Stepwise changes to a nanobody against a crystallin-type domain

A histidine in a glycine-rich loop marked the site studied here, which also took in a helix and several acidic residues. The target was a beta/gamma crystallin 'Greek key' domain-containing protein from Mucilaginibacter, possibly represented by just one domain, and the binder was a 126-residue nanobody. All structures and effects on binding described here were predicted by computation, and none was measured in a laboratory.

Target sequence: MKSIIIAVLILFSQVTFAQKVSNMLFPPPVLPDGYPNYVNACDLNEHRKELVYTRFTYSGIEEYWSLHSWNKDCKDVGIELEIPDNINIKSRHLKELRYVHENYWKCYLVIDVVGFFEEGYVYGYGHLGMNKSKFTVKQIMNIQIMNKK

Starting nanobody: QVQLQESGGGLVMTGGSLRLSCAVSGRTSSVRNMAWFRQAPGKEREFVSGMLWAIEVTYSADSVKDRFTISRDKTKNTVYLQMNSLKPEDTAVYYCAADVRSRGSIRLDVSEADYWGQGTQVTVSS

A model of the two together, with the target as the first chain:
Amino acid sequence: MKSIIIAVLILFSQVTFAQKVSNMLFPPPVLPDGYPNYVNACDLNEHRKELVYTRFTYSGIEEYWSLHSWNKDCKDVGIELEIPDNINIKSRHLKELRYVHENYWKCYLVIDVVGFFEEGYVYGYGHLGMNKSKFTVKQIMNIQIMNKK
Amino acid sequence: QVQLQESGGGLVMTGGSLRLSCAVSGRTSSVRNMAWFRQAPGKEREFVSGMLWAIEVTYSADSVKDRFTISRDKTKNTVYLQMNSLKPEDTAVYYCAADVRSRGSIRLDVSEADYWGQGTQVTVSS
Repeated sequence: MKSIIIAVLILFSQVTFAQKVSNMLFPPPVLPDGYPNYVNACDLNEHRKELVYTRFTYSGIEEYWSLHSWNKDCKDVGIELEIPDNINIKSRHLKELRYVHENYWKCYLVIDVVGFFEEGYVYGYGHLGMNKSKFTVKQIMNIQIMNKK
Repeated sequence: QVQLQESGGGLVMTGGSLRLSCAVSGRTSSVRNMAWFRQAPGKEREFVSGMLWAIEVTYSADSVKDRFTISRDKTKNTVYLQMNSLKPEDTAVYYCAADVRSRGSIRLDVSEADYWGQGTQVTVSS
């Protein structure tokens, strides 16, 4: 009787532990000397034509995909994600980018990137010009897949 | 400046297969999206399949998604359209298109393409 109860309790604890790991968001990595300092995405318009380090959310549906400020304190409009063909991307990050496009209804990315911000093209950016600015990636520092609630 | 050249079109029987190729030359590092479009006689040019170039995420129109596959060969700067289970309604001129301004995302609109190839005819007979 006592041995059967112990085995059942062990099985329940293992299931509970696996579910608790999935929701942690880690802070942006600290970068080495020579990299740009972290800039809040809400302040990107003050750093045009400068190399910056920042954090976005990345999500979409069908043709409509946008970066947004992780910080909710600013008025946020869609930012086009541009990834040039001539930059190196880690295999893990490519898989995460593909995964969010394939699973757009259930997840989004938090992405830490170095690159350039621009805005003001009269026709806009992205599909049908729906994004009002663009961020061109030079290097992806980290990606985290987040579940939509 | 980007130049696009399609090849691989022709006559094929219903149920057959073709593979279209598009050679991409010029300032190829500026390409952001590539897509295939088609235009049947008397119809507007329509999206068929596209690729976010750097990360190779693909998307196809619902009418072809189970039959057509877009791919690339990074070493040859070439994009392909593998067309299987062809139907008479697939008869059209097929065009390769490139976006270099990040105007479109995964599925380009006709107005979002910056460069076009000359087209290749695909004819599917009964």

Residues were numbered sequentially along each chain, not by an antibody scheme. In the starting model, the nanobody's CDR1 placed Arg32 against target Glu82. In CDR2, Ala54 lay on target Ile83, while Ile55 and Val57 met the target helix spanning Leu94 to Glu102. Framework Arg72 formed a salt bridge with target Asp85, and CDR3 reached target Glu63 and the loop histidine, His127. At each step, a script made swaps in the working design, meaning the best nanobody so far, and the variant was compared with it.

Step 1. D99T/V100G changed neighbouring CDR3 residues, neither of which had a steady contact with the target. The variant ranked lower, and the starting nanobody remained the working design. No reliable pose was obtained. Lost contacts could not explain this, although removing a charge and adding a flexible glycine may have altered how the loop was held.

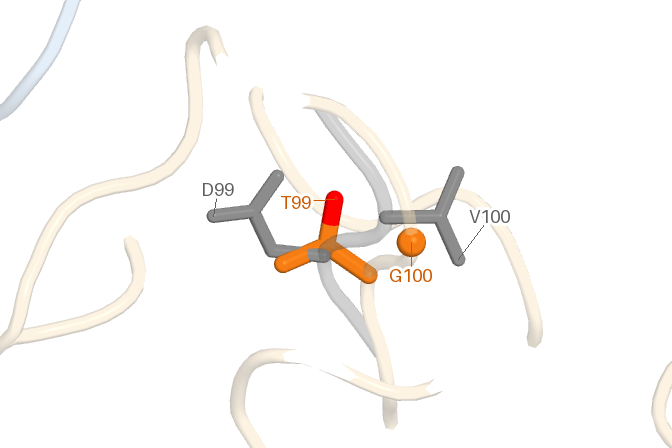
D99T/V100G, with old side chains in gray and new ones in orange; target residues, blue in these close-ups, lay too far away to be drawn. The close-ups each come from a single predicted structure, whose polar contacts are dashed; the text follows the consensus of the predictions, so the two can differ.

Step 2. R32Y/W53L/I106G involved all three CDRs. Arg32 had packed against target Glu82 and Pro84, with a salt bridge to Glu82. Trp53 had rested on target Asp85 and hydrogen-bonded to it, whereas Ile106 had no lasting contact. Predicted affinity increased, and all three swaps were carried forward. Tyr32 still lay against Glu82, Leu53 only grazed Asp85, and Gly106 brushed target Glu62, Glu63 and Trp65. Nanobody Tyr59 gained a hydrogen bond to target His101, and Arg107 a backbone hydrogen bond to target Glu62. Less favorably, Ser102 lost its hydrogen bond to target Glu82, and Asp109 came near the like-charged target Glu63. Glycine may have let CDR3 settle closer, but no swap was tested separately.

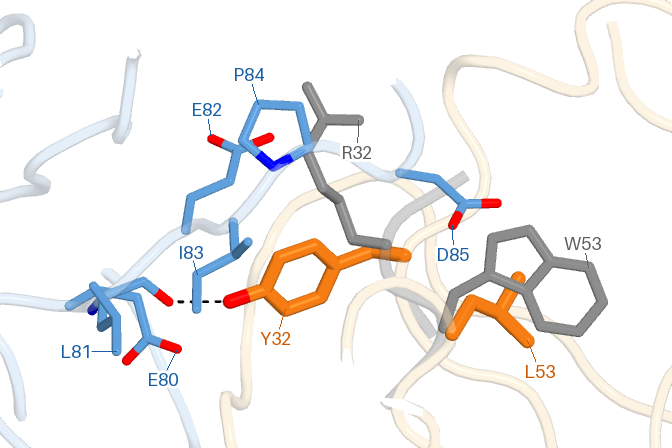
R32Y and W53L beside the target stretch from Glu80 to Asp85.

Step 3. Y32W/L53P replaced the CDR1 tyrosine lying on target Glu82 and the CDR2 leucine at the edge of target Asp85. The predicted effect was strongly negative, and the pair was discarded. The variant could not be placed with confidence. Tryptophan may have been too bulky at position 32, or proline may have distorted the CDR2 backbone.

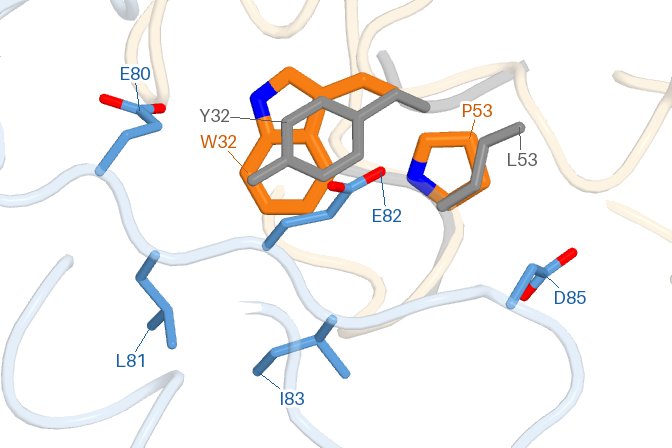
Y32W/L53P with target Glu80, Leu81, Glu82, Ile83 and Asp85.

Step 4. R103H/G106Y/E112Q altered CDR3. Arg103 had leaned on target Gly126, and Gly106 had lightly touched target Glu62, Glu63 and Trp65. Glu112 had packed against target His127 and hydrogen-bonded both to it and to the backbone of target Leu128. The combination was predicted to weaken binding and was not kept. In a shifted pose, His103 met target Tyr121, Tyr106 lay against target Glu63 and His127, and Gln112 made no steady contact. Nanobody Ser102 regained its hydrogen bond to target Glu82, but Arg107 lost its backbone bond to target Glu62. The new aromatic contacts apparently did not make up for the polar ones given up.

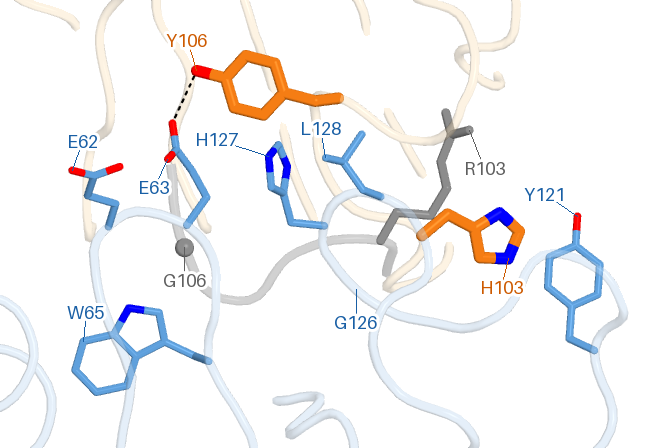
R103H and G106Y among target Glu62, Glu63, Trp65, Tyr121 and His127.

Step 5. G106S/E112S put serine in place of the glycine near target Trp65 and the glutamate bonded to target His127 and Leu128. This variant ranked far lower, leaving the working design unchanged. It had no dependable pose. Serine was probably too short to reach the glutamate's partners, though the loss of glycine could also have mattered.

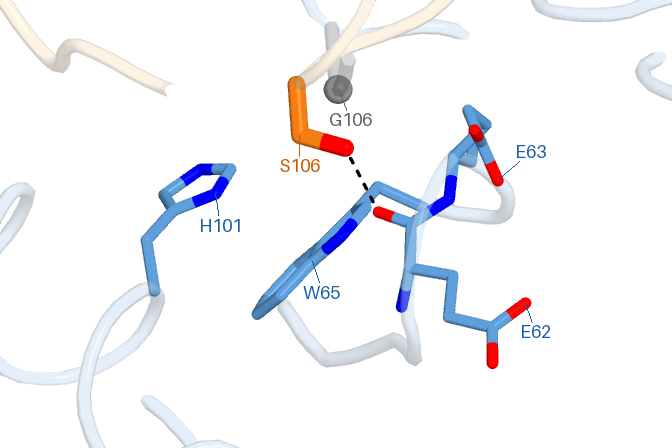
G106S near target Glu62, Glu63, Trp65 and His101.

Step 6. S102R/E112W enlarged two CDR3 side chains: Ser102, then resting against target Glu82, and Glu112, on the target's His127 loop. The swaps were predicted to be highly deleterious and were dropped. No convincing complex emerged. Arginine might have paired with Glu82, but it would also have brought bulk and positive charge near target Lys134. Tryptophan, for its part, could not accept hydrogen bonds as glutamate had.

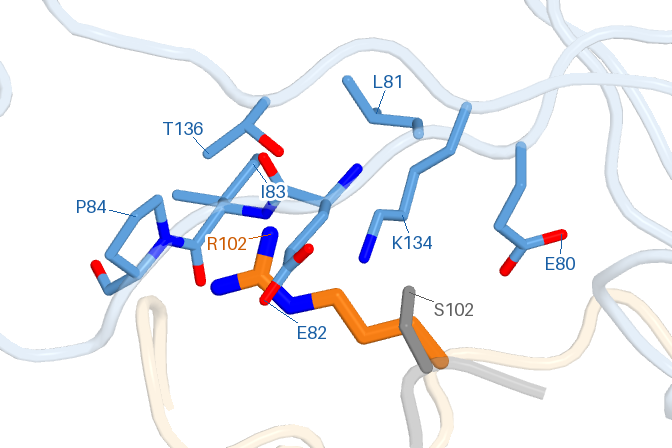
S102R laid onto the earlier design's pose, with target Glu80, Glu82, Pro84 and Lys134.

Step 7. G106L alone added a hydrophobic side chain where glycine had skimmed target Glu62, Glu63 and Trp65. Predicted affinity decreased sharply, so glycine stayed. The model gave no trustworthy placement. Lack of room was an incomplete explanation, since isoleucine and tyrosine had each been accommodated here in other variants. The loop may instead have preferred a backbone shape that glycine adopts most easily.

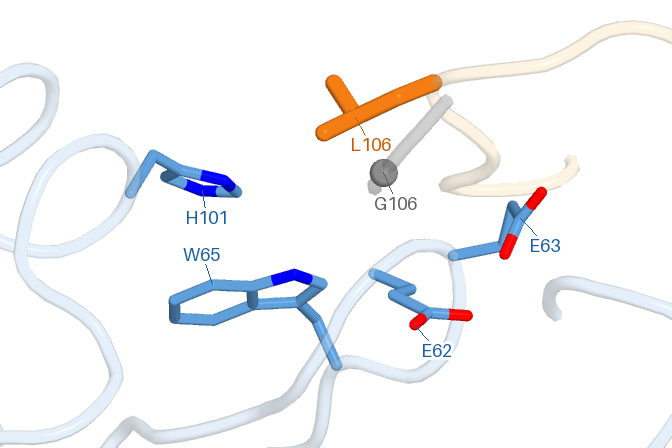
G106L with target Glu62, Glu63, Trp65 and His101.

Step 8. R103Y/D109E changed the CDR3 arginine on target Gly126 and the aspartate that touched target His127 close to Glu63. The pair was predicted to weaken binding greatly and was set aside. The pose was unresolved. Glutamate preserved the negative charge near Glu63, while tyrosine removed a positive charge from a loop facing an acidic surface; either swap could have been responsible.

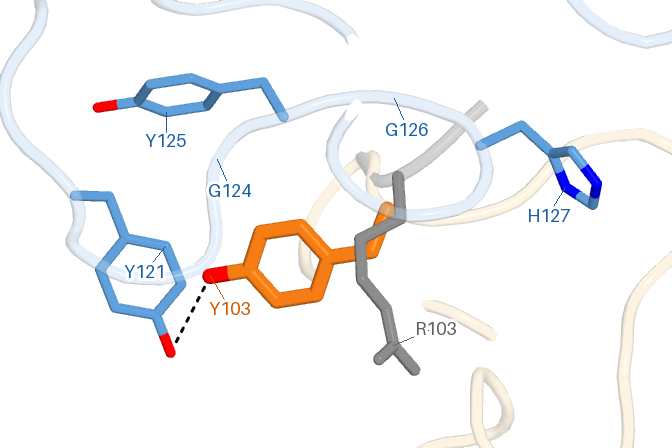
R103Y beside target Tyr121 and the loop from Gly124 to His127.

Step 9. V57Y replaced a CDR2 valine that had packed against Arg98 and His101 of the target helix. The swap was predicted to be beneficial and entered the working design. Tyr57 kept those contacts and extended to target Glu102, packing against it and forming a hydrogen bond. Nanobody Leu52 now touched target His101, and Arg107 lay against target Glu62. Meanwhile Tyr59 lost its hydrogen bond to target His101, and Arg107 its salt bridge with target Glu63. The ring probably covered more of the helix while its hydroxyl reached a carboxylate beyond valine's range.

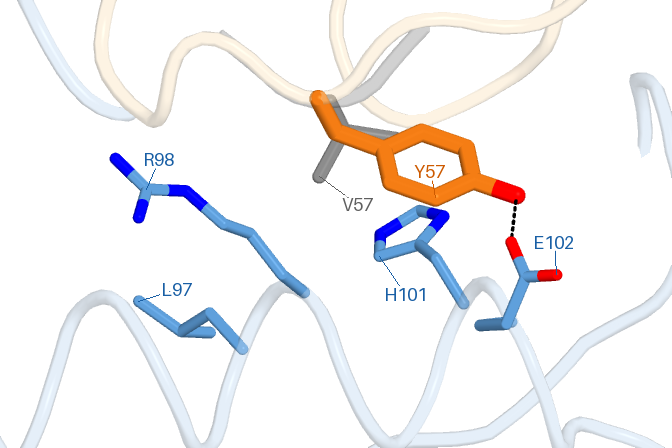
V57Y against target Leu97, Arg98, His101 and Glu102.

Step 10. S29D/L53W changed a CDR1 serine with no steady contact and the CDR2 leucine that scarcely reached target Asp85. The variant ranked higher and became the working design. Trp53, the starting residue, again packed against Asp85, while Asp29 made no steady contact. The broader indole surface was a plausible cause, but an indirect contribution from Asp29 could not be excluded.

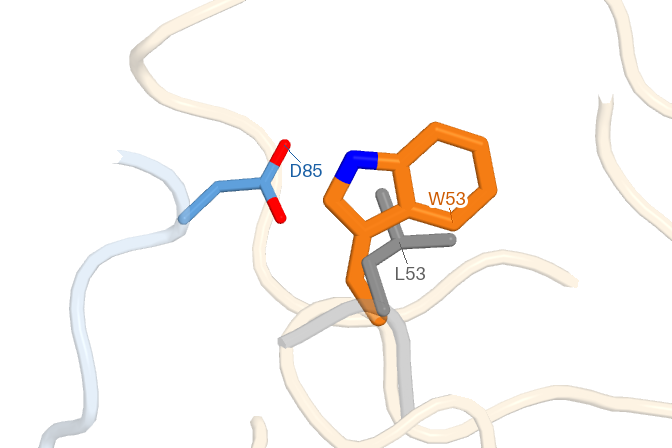
L53W next to target Asp85.

Step 11. S102E/R107D introduced two acids into CDR3. Ser102 had by then been hydrogen-bonded to target Glu82 and Lys134. Arg107 had lain across target Glu62 and Glu63, with a backbone hydrogen bond to Glu62. Predicted affinity decreased greatly, and neither swap was retained. No secure pose was found. Both new carboxylates would have faced target glutamates, making charge repulsion a likely cause.

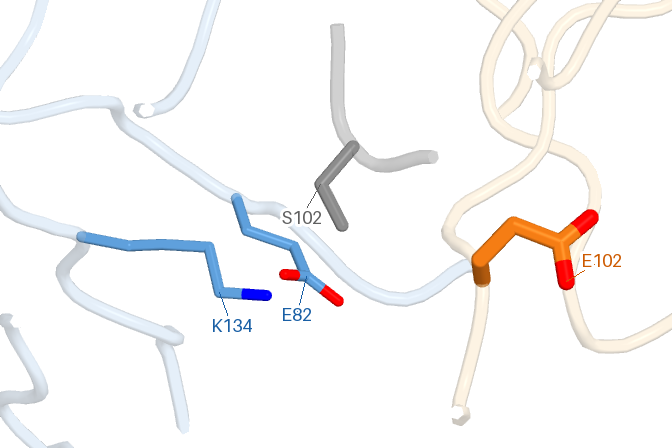
S102E laid onto the earlier design's pose, with target Glu82 and Lys134.

Step 12. R103Y, this time alone, replaced the CDR3 arginine resting on target Gly126. It ranked much lower, and arginine was kept. The variant lacked a credible pose, so this swap by itself was enough to unsettle the model. The modest contact with Gly126 did not explain so large an effect; arginine's charge or flexibility may have suited this part of the site better than a ring.

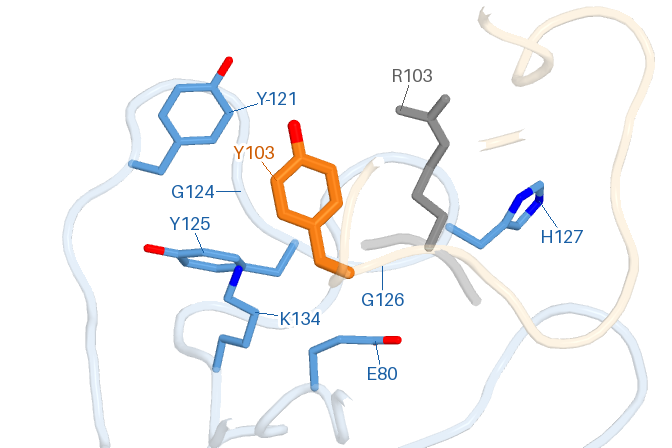
R103Y laid onto the earlier design's pose, with target Glu80, Tyr121, Gly126, His127 and Lys134.

Step 13. L52I/S102A made two conservative changes, to the CDR2 leucine on target His101 and the CDR3 serine bonded to target Glu82 and Lys134. The predicted effect was markedly negative, and the working design stood. The pose moved, and nanobody Trp53 came away from target Asp85. Ile52 still touched His101, whereas Ala102 showed only a backbone hydrogen bond to target Gly126. Loss of the serine hydroxyl was the more evident explanation, although isoleucine's branching may also have disturbed CDR2.

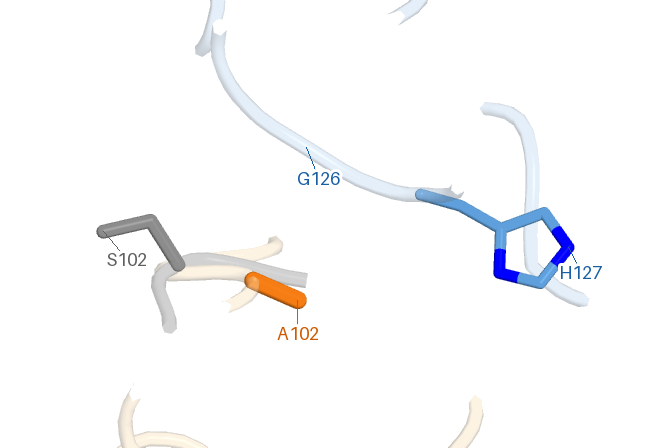
S102A with target Gly126 and His127, the old binder laid onto the new pose.

Step 14. G106Y/D109P replaced the CDR3 glycine beside target Glu62, Glu63 and Trp65, and the aspartate against target Glu63 and His127. The pair was predicted to be strongly deleterious and was rejected. Its position on the target remained uncertain. Any relief of the repulsion between Asp109 and Glu63 may have been outweighed by a stiffer loop, which had both lost a glycine and gained a proline.

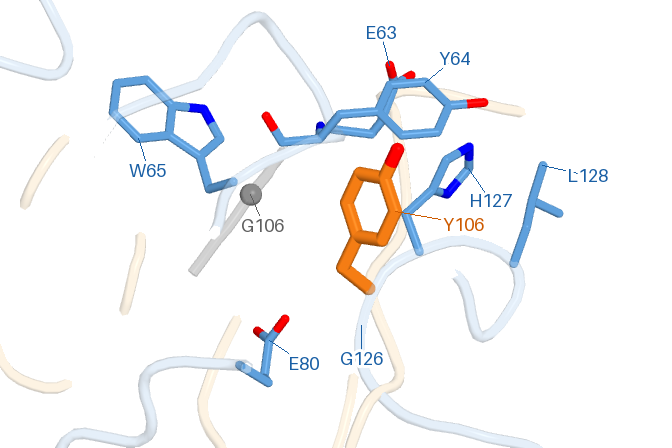
G106Y laid onto the earlier design's pose, with target Glu63, Trp65, Glu80 and His127.

Step 15. G106R/R107Y changed the same glycine and the adjacent arginine, which lay on target Glu62 and Glu63. This was predicted to weaken binding substantially, and both swaps were dropped. No well-defined complex was modelled. Moving the positive charge back one position evidently did not preserve the arrangement, perhaps because it cost the loop its glycine and put a ring against the glutamates.

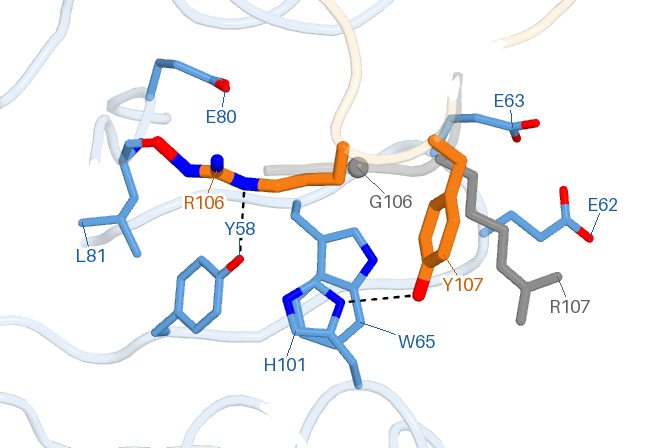
G106R/R107Y with target Tyr58, Glu62, Glu63, Trp65 and His101.

Step 16. Y32R/V110E replaced the CDR1 tyrosine, then packed against and hydrogen-bonded to target Glu82, and a CDR3 valine with no steady contact. Predicted affinity increased greatly, and both swaps were adopted. Arg32 restored the starting salt bridge with Glu82, while Glu110 formed no lasting contact. The charge pair offered the simplest explanation and suggested that step 2 had gained despite removing it. Because the swaps came together, Glu110 may have shared the credit.

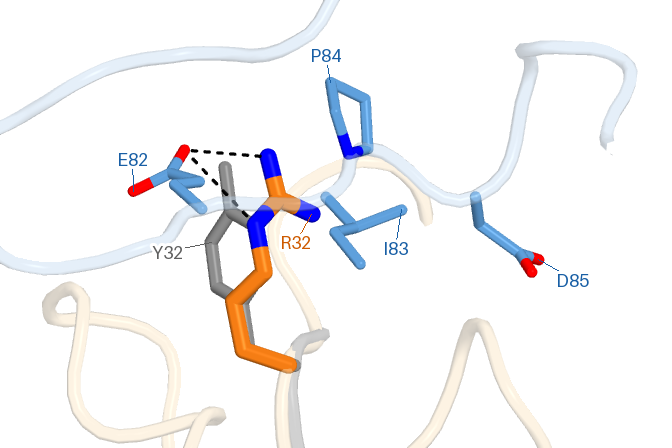
Y32R with target Glu82, Ile83, Pro84 and Asp85.

Step 17. Y57V/R103S/R107Y changed the CDR2 tyrosine on target Arg98, His101 and Glu102, along with the CDR3 arginines on target Gly126 and on Glu62 and Glu63. The variant ranked far below the working design and was discarded. It could not be positioned reliably. Valine reversed the gain of step 9, but had supported a pose before, so the removal of both positive charges probably contributed.

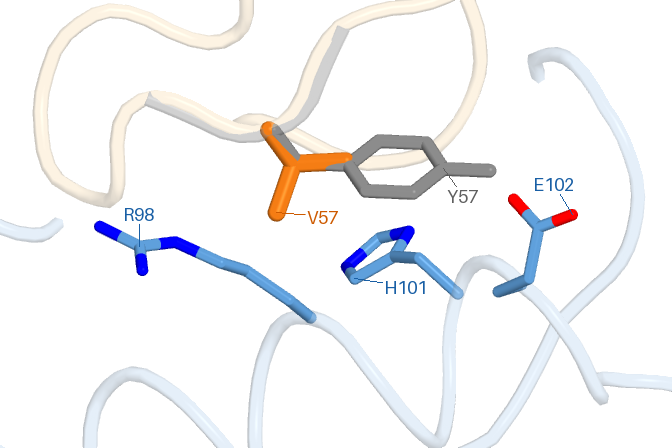
Y57V laid onto the earlier design's pose, with target Arg98, His101 and Glu102.

Step 18. E56Q/Y57I/S105G altered CDR2 Glu56, which just reached target Arg98, Tyr57 on the target helix, and CDR3 Ser105, hydrogen-bonded to target Glu80. The predicted effect was large and negative, and none of the swaps was kept. The pose was again indeterminate. Removing the hydroxyls that bonded to target Glu102 and Glu80 was a plausible cause, though the individual effects could not be separated.

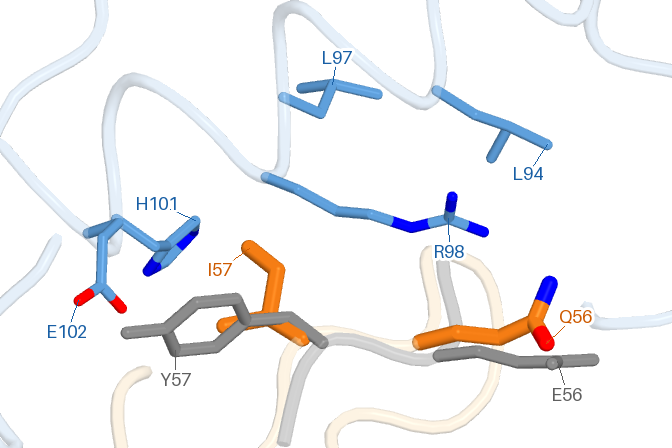
E56Q and Y57I laid onto the earlier design's pose, with target Leu94, Leu97, Arg98, His101 and Glu102.

The best design overall came from step 16. It ranked far higher than the start and had a confidently predicted interface. With positions 32 and 53 back at their original residues, its net changes were S29D/V57Y/I106G/V110E.

Final nanobody: QVQLQESGGGLVMTGGSLRLSCAVSGRTDSVRNMAWFRQAPGKEREFVSGMLWAIEYTYSADSVKDRFTISRDKTKNTVYLQMNSLKPEDTAVYYCAADVRSRGSGRLDESEADYWGQGTQVTVSS

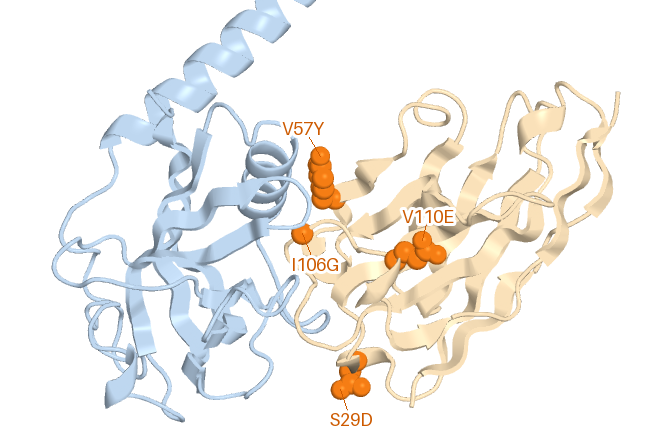
The whole final complex, with the target in pale blue, the nanobody in pale orange and side chains differing from the start as orange spheres.

Against this target, the predictions favored positive charges and hydroxyl groups facing the acidic residues. Nanobody Arg32 paired with target Glu82, Arg72 paired with target Asp85, and Arg107 lay over target Glu62 and Glu63. Small serines at 102 and 105 supplied hydrogen bonds, the first to target Glu82 and Lys134 and the second to target Glu80. At the target helix, the clearest preference was for tyrosine at nanobody position 57, combining a broad ring with a hydroxyl for target Glu102. It was accompanied in CDR2 by hydrophobic Leu52, Trp53, Ala54 and Ile55, the last two never varied. At the target's His127 loop, the favored designs kept Arg103 and the hydrogen-bond acceptor Glu112, with a flexible glycine at 106 nearby.

Single swaps argued most directly against leucine at 106 and tyrosine at 103. Combined swaps also suggested avoiding acids at 102 and 107, prolines at 53 and 109, replacement of Glu112, and loss of the hydroxyls at 57, 102 and 105.